# Exploring a minibinder's interface with UPF0250 protein E2O49_01845

The target was UPF0250 protein E2O49_01845: MSDESLLEFPCEFPIKIMGRETPEFHALARALVEEHAGPLADSAIQSSLSRNGRFVSITATINAQSQQQLDDIYHALTAHEDVLMAL

The starting design was a helical minibinder of 91 residues: SKRMKKFLNKIKKILEENEEVSEKIAKKLYKLAKEFLIKELKEKIKGMSKEEAKEYRKKYKDIIERPKFIDALSKSKEEPMEFVDLALENQ

Predicted complex (target, then binder):
């Protein structure tokens, strides 16, 4: 598998978004990705809790159309105060 | 990414070696995170024109100056390690 700089579009791309586990964060992560990717099916979003449930990693899998689309999404994620890390 | 995983493992090692996240340790983690983010920025802009790179740096300036995950890492050892382990699991 090539690294991010060698992606061929369109492709399925799993965007991983980390923050504190709250209902508000789940809604936020979805909204930030949908801002540039359009509506996502519930099946496109999965989450994984840290061992004591303080943090969550939300994986939003999109059909990425271009590097610019990905860059816009990652900028929106990393700019938001509640997003601790975007992977 | 290989660089992200290497960075996270460095953070984890520091947390394992220090019983408490003192202010000194928190500052060390903060500096390491800033250095990592600066390297990530430099890699991202390598193929950009001077004008594109200037705009990209401007967009990311506040992110580099205040790495938000440091708030999570500045807490007790258990809480910072919990975050780092989750991040490693998702690499």
């Amino acid at each position: 598998m090539s690294d991010e700089s060698l992606l061929e579009f369109p492709c399925e791309f799993p965007i991983k978004i980390m923050g504190r586990e709250t209902p508000e964060f789940h809604a936020l992560a979805r909204a930030l990705v949908e801002e540039h990717a359009g509506p996502l099916a519930d099946s496109a979003i999965q989450s994984s809790l840290s061992r004591n449930g303080r943090f969550v990693s939300i994986t939003a899998t999109i059909n990425a159309q271009s590097q610019q689309q990905l860059d816009d999404i990652y900028h929106a994620l990393t700019a938001h105060e509640d997003v601790l890390m975007a992977l | 990414s290989k660089r992200m995983k290497k960075f996270l493992n460095k953070i984890k090692k520091i947390l394992e070696e220090n019983e408490e996240v003192s202010e000194k340790i928190a500052k060390k983690l903060y500096k390491l995170a800033k250095e990592f983010l600066i390297k990530e920025l430099k890699e991202k802009i390598k193929g950009m024109s001077k004008e594109e790179a200037k705009e990209y740096r401007k967009k990311y300036k506040d992110i580099i100056e205040r790495p938000k995950f440091i708030d999570a890492l500045s807490k007790s050892k258990e809480e910072p390690m919990e975050f780092v382990d989750l991040a490693l699991e998702n690499q």

The site spanned target strands bearing the hydrophobic residues M18, F55, L84 and M85. Beside them lay the target's positively charged R20 and a polar turn from S50 to R54, while a target helix offered D71, H75, T78 and A79. Structures were computed rather than measured, and each substitution's effect was inferred from the predicted interface.

Each mutant was compared with the parent, meaning the best design up to that point. Substitutions came in groups, so explanations for any single one are inferences.

## Helix 5 and the target's strands

The predicted result of Y60→L with E79→W was a large setback. The binder's E79 had formed a salt bridge with target R20. Tryptophan still lay against target R54 and F55 but had no charge to offer, a plausible cost beside these arginines. Binder position 60 only grazed the target, before and after.

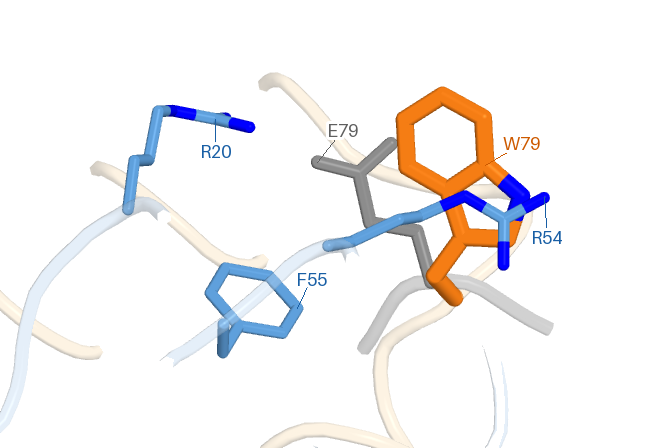
E79→W beside target R20, R54 and F55, with the old side chain in gray, the new one in orange and target residues in blue. In every panel, a dashed line is a polar contact in that particular model; only those that persist from model to model count as bonds in the text.

M4→F with F83→Q made the binder less potent in the prediction. The binder's F83 had rested on target M18, F55, L84 and M85, whereas glutamine kept only F55. Binder position 4 retained its partners, so placing a polar amide on this greasy patch seemed the likelier problem.

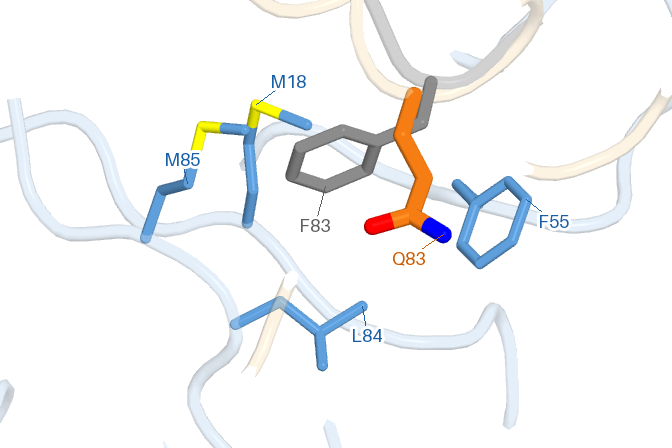
F83→Q with target M18, F55, L84 and M85.

The takeaway for F69→I, E78→A and L86→Y was that predicted binding deteriorated sharply. The tyrosine added hydrogen bonds to target S48 and S57, while the isoleucine lost touch with target L84 and the alanine removed a negative charge near target R51 and R54. The new hydrogen bonds evidently did not offset the combined cost.

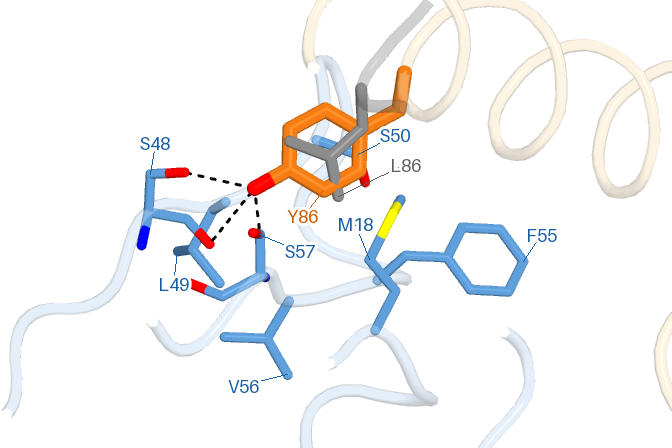
L86→Y among target M18, S48, S50, F55 and S57.

With E82→F, L86→S and N90→Y in place, modelled binding fell. The binder's E82 had hydrogen-bonded to target S50 and the backbone of N52, G53 and R54, and formed a salt bridge with R54. Phenylalanine could do none of this. The pose shifted, putting the ring on the surface that binder L86 had covered, and contacts with target D71 and H75 disappeared.

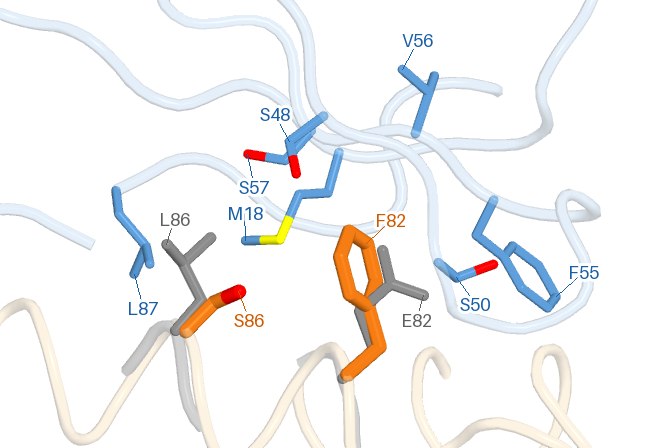
E82→F and L86→S near target M18, S50, F55 and S57, with the old binder laid onto the new pose.

## The target's helix and neighboring patch

The K44→E, F69→E mutant was predicted to lower affinity. Reversing the charge at binder position 44 removed a salt bridge to target D71, and glutamate at 69 gave up the phenylalanine's contacts with target L84 and M85. Neither an acidic partner nor a hydrophobic one would be expected to welcome a carboxylate.

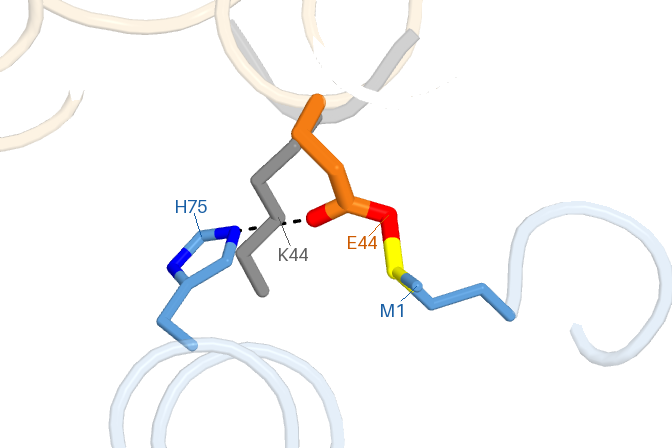
K44→E with target M1 and H75, the old binder laid onto the new pose.

With L8→V and I63→L, the target was predicted to be engaged less well than by the parent. The new leucine still touched target T78 and A79, and the valine met target M85. Binder N90 lost its hydrogen bond to target S57, but the local contacts did not explain the decline.

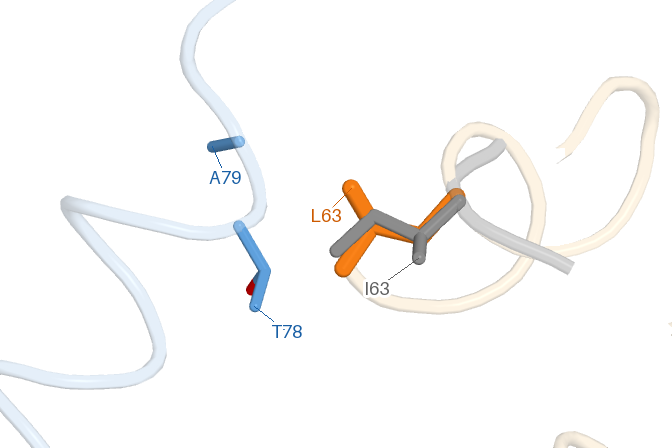
I63→L against target T78 and A79.

## The polar turn and the edges of the site

In summary, E82→D with A87→L was a computed setback. Aspartate kept the charge but lost the salt bridge to target R54 and the backbone bonds to G53 and R54, suggesting that reach mattered. The larger leucine touched target M85, while binder F83 lost that contact and binder L86 lost target M18, possibly through crowding.

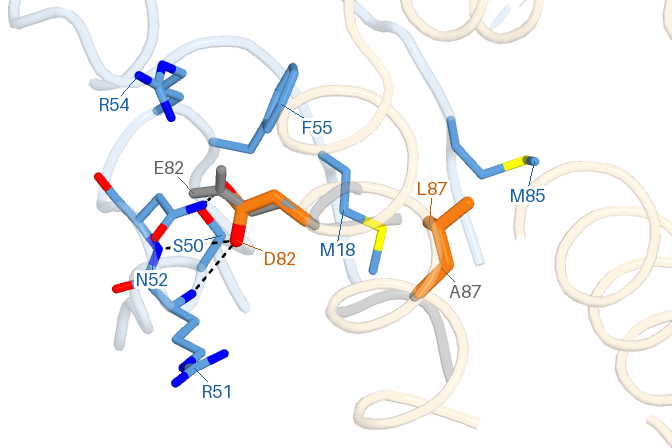
E82→D and A87→L with target M18, S50, N52, R54 and M85.

K68→Q with E79→Q rendered the binder far less potent in the model. Binder K68 had hydrogen-bonded to the backbone of target T78 and leaned on H80, E81 and L84; its replacement moved to target M85 and A86. Glutamine at binder position 79 lost the bridge to target R20 despite its similar size, again pointing toward charge.

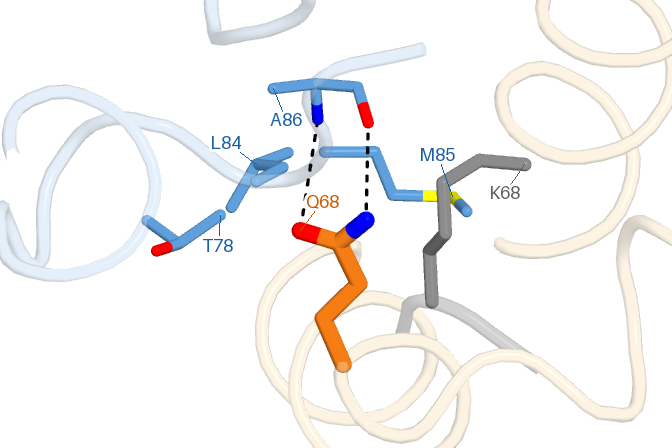
K68→Q with target T78, L84, M85 and A86, the old binder laid onto the new pose.

For Y56→E with K75→G, the takeaway was improved predicted binding, and this mutant became the parent. Neither position had a lasting target contact, before or after. Elsewhere, binder F69 gained a backbone hydrogen bond with target L84, and binder L86 took over N90's bond to target K16. Glycine in the loop may have let the helices settle differently, but the contacts gave no direct explanation.

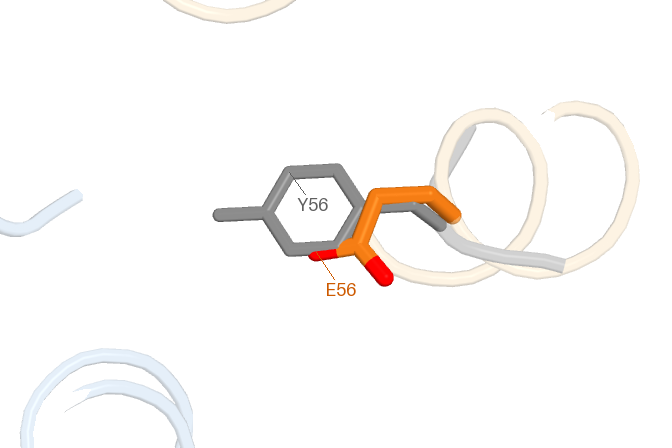
Y56→E, with no target residue near enough to draw.

## Around the hydrophobic center

With E82→K and F83→Y in place, predicted binding fell steeply. The binder could not be placed reliably, so no new contacts could be read. Putting a positive lysine where glutamate had gripped the target's arginine-bearing turn was a plausible cause, although the tyrosine may have contributed.

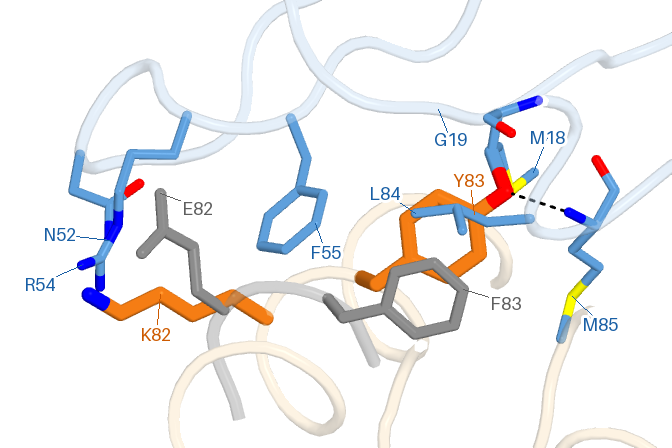
E82→K and F83→Y with target M18, N52, R54, F55, L84 and M85.

The F69→M, P80→F mutant was computed to be affinity-enhancing, and both substitutions were carried forward. Methionine kept target M85 but gave up L84, while binder position 80 made no steady target contact in either form. Binder M4 gained contact with target M85, and binder K68 bonded to the backbone of target H80, so the benefit may have come from adjustments nearby.

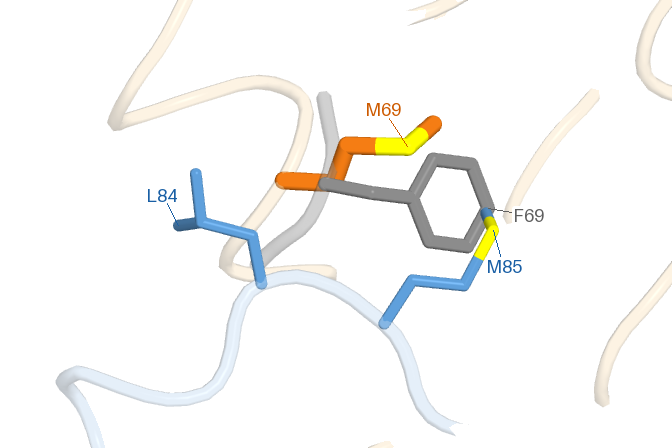
F69→M beside target L84 and M85.

With E79→D and F83→Y, modelled engagement was far poorer than the parent's. The shorter aspartate retained a salt bridge to target R54 but lost the one to R20. Tyrosine preserved the ring's contacts and added a hydrogen bond to the backbone of target L84. The lost bridge, the cost of burying a hydroxyl, or both could have been responsible.

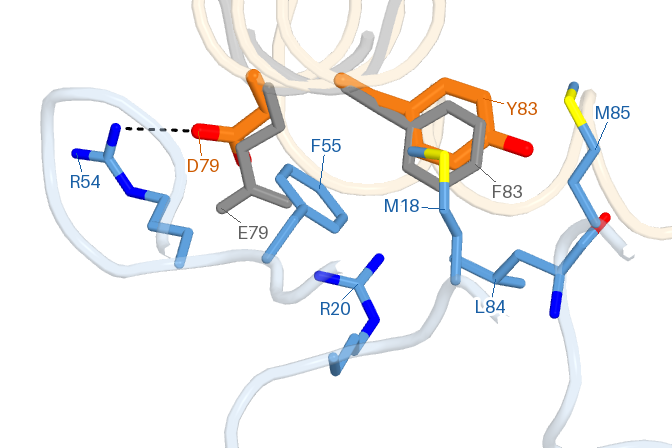
F83→Y and E79→D with target M18, R20, R54, F55, L84 and M85.

F83→I with L86→T amounted to a large predicted setback. Isoleucine no longer reached target M18 or M85, and threonine lost target F55, V56 and S57. These smaller, beta-branched side chains probably covered the strands too sparsely.

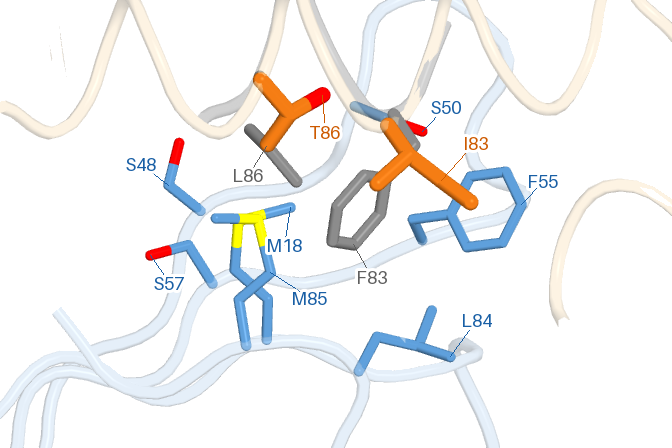
L86→T and F83→I over target M18, S50, F55, S57, L84 and M85.

## The target's N-terminus and methionines

K44→E with A87→L left the binder much less potent by prediction. The bridge to target D71 vanished again, and as the leucine reached target M85, binder L8 lost its contact there. Both substitutions had appeared in earlier setbacks, though neither had been tested alone.

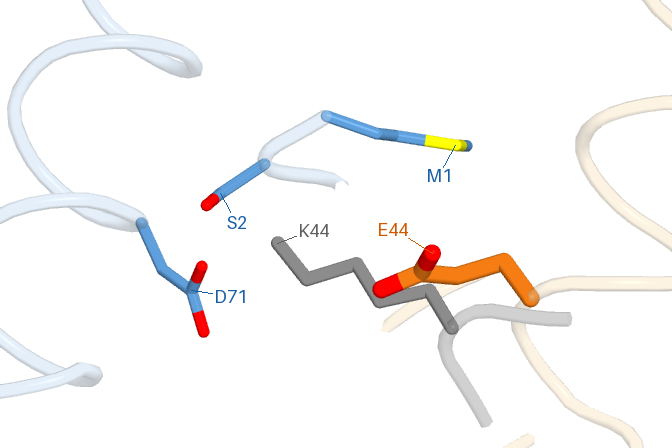
K44→E near target M1, S2 and D71.

The message from S1→Y with A87→M was that computed binding deteriorated greatly. Tyrosine lost the serine's hydrogen bond to target D3. Methionine reached target M85 while binder M4 and L8 both lost it. As with leucine, extra bulk at binder position 87 seemed to displace other contacts.

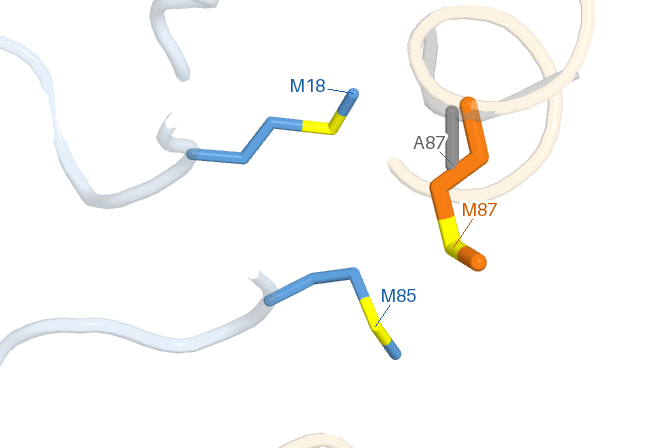
A87→M against target M18 and M85.

## Helix 4 and the surrounding contacts

With I38→R, A72→E and N90→Q in place, predicted binding rose, and all three passed into the new parent. Binder position 72 exchanged a backbone hydrogen bond to target R20 for a salt bridge and also touched target L84. Glutamine kept the bonds to target K16 and S57 while adding packing against S57 and L87. Binder R38 made no steady target contact, but binder E78 gained a bridge to target R54. Better charge pairing and closer packing may both have helped.

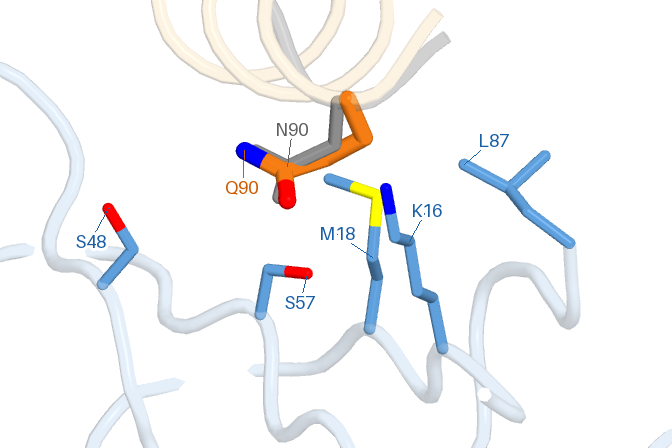
N90→Q with target K16, M18, S48, S57 and L87.

The M69→W, D85→W mutant came out as affinity-lowering in the prediction. Binder position 85 lost its salt bridge to target R51. Tryptophan at binder position 69 touched target L84 and M85, but binder M4 and L8 lost their hold on M85, perhaps crowded out by the large ring.

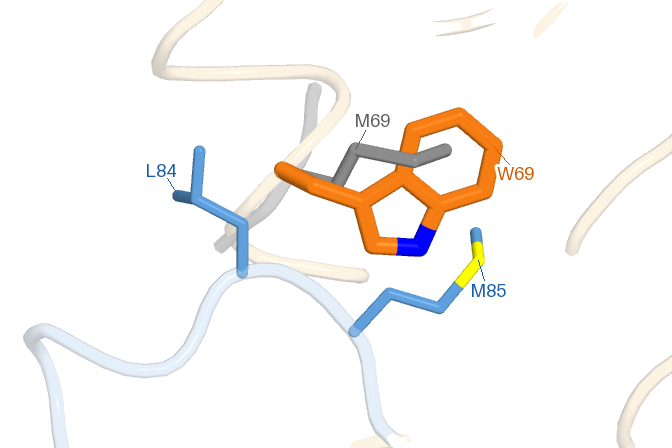
M69→W beside target L84 and M85.

With M69→I and E78→D, the target was predicted to be engaged about as well as by the parent, which was retained. Isoleucine added contact with target L84, while aspartate lost the bridge to target R54. The effects may have been small or may have cancelled.

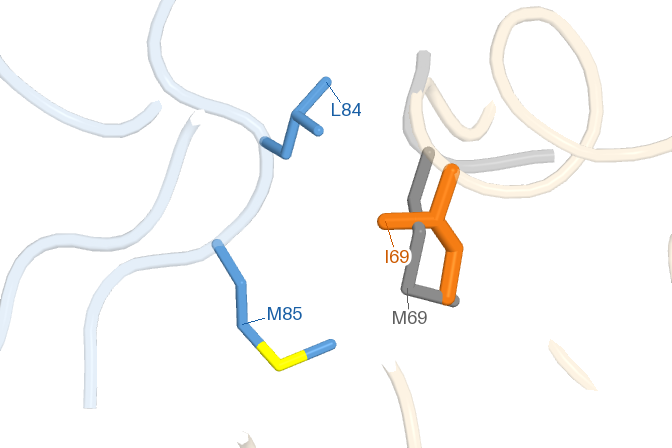
M69→I beside target L84 and M85.

The verdict on L8→A with K59→R was a large computed setback. Arginine rested on target H75 as lysine had, whereas alanine lost contact with target M85. Trimming the leucine might also have loosened the binder's own fold, but the contacts alone did not explain so large a drop.

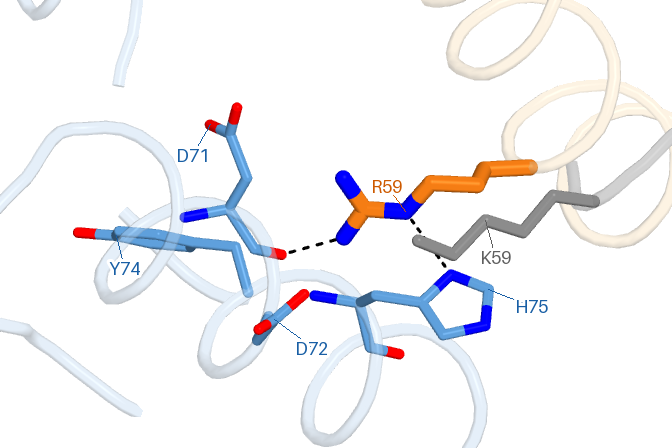
K59→R near target D71, D72, Y74 and H75.

## The interface as a whole

The best design carried I38→R, Y56→E, F69→M, A72→E, K75→G, P80→F and N90→Q, and was predicted to bind far better than the start, with a confidently modelled interface.

Its sequence was: SKRMKKFLNKIKKILEENEEVSEKIAKKLYKLAKEFLRKELKEKIKGMSKEEAKEERKKYKDIIERPKMIDELSGSKEEFMEFVDLALEQQ

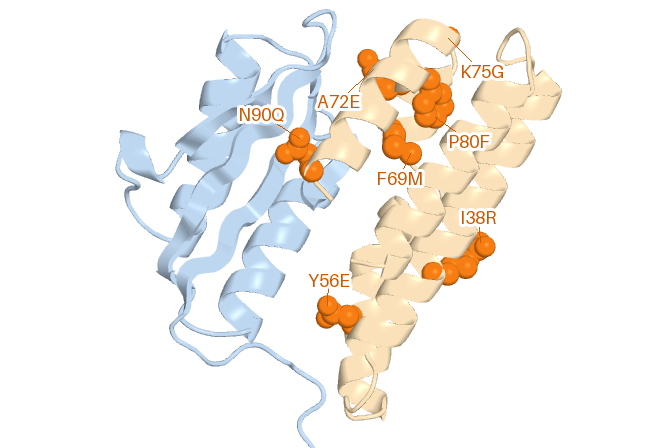
The final complex, with the target in pale blue, the binder in pale orange and side chains that differ from the start as orange spheres.

The predictions favored a closely fitted hydrophobic center on binder helix 5: phenylalanine at 83, leucine at 86 and a small alanine at 87, together covering target M18, F55 and their neighbors. Binder M4, L8 and a medium-sized hydrophobic residue at 69 completed the packing around target M85.

Around that center, they favored acidic side chains facing the target's arginines. Binder E82 held the polar turn, E72 and E79 paired with target R20, and binder D85 paired with target R51. Binder lysines at 44 and 68 suited target D71 and the backbone around target T78, respectively, while glutamine at binder position 90 combined hydrogen bonding with packing.

Mutants fared worse in the predictions when they shortened or removed the acids at binder positions 79 and 82, reversed the charge at 44, replaced 83 or 86, enlarged 87 or trimmed 8. Those changes always came with others, but together they suggested avoiding any new contact that costs an established one.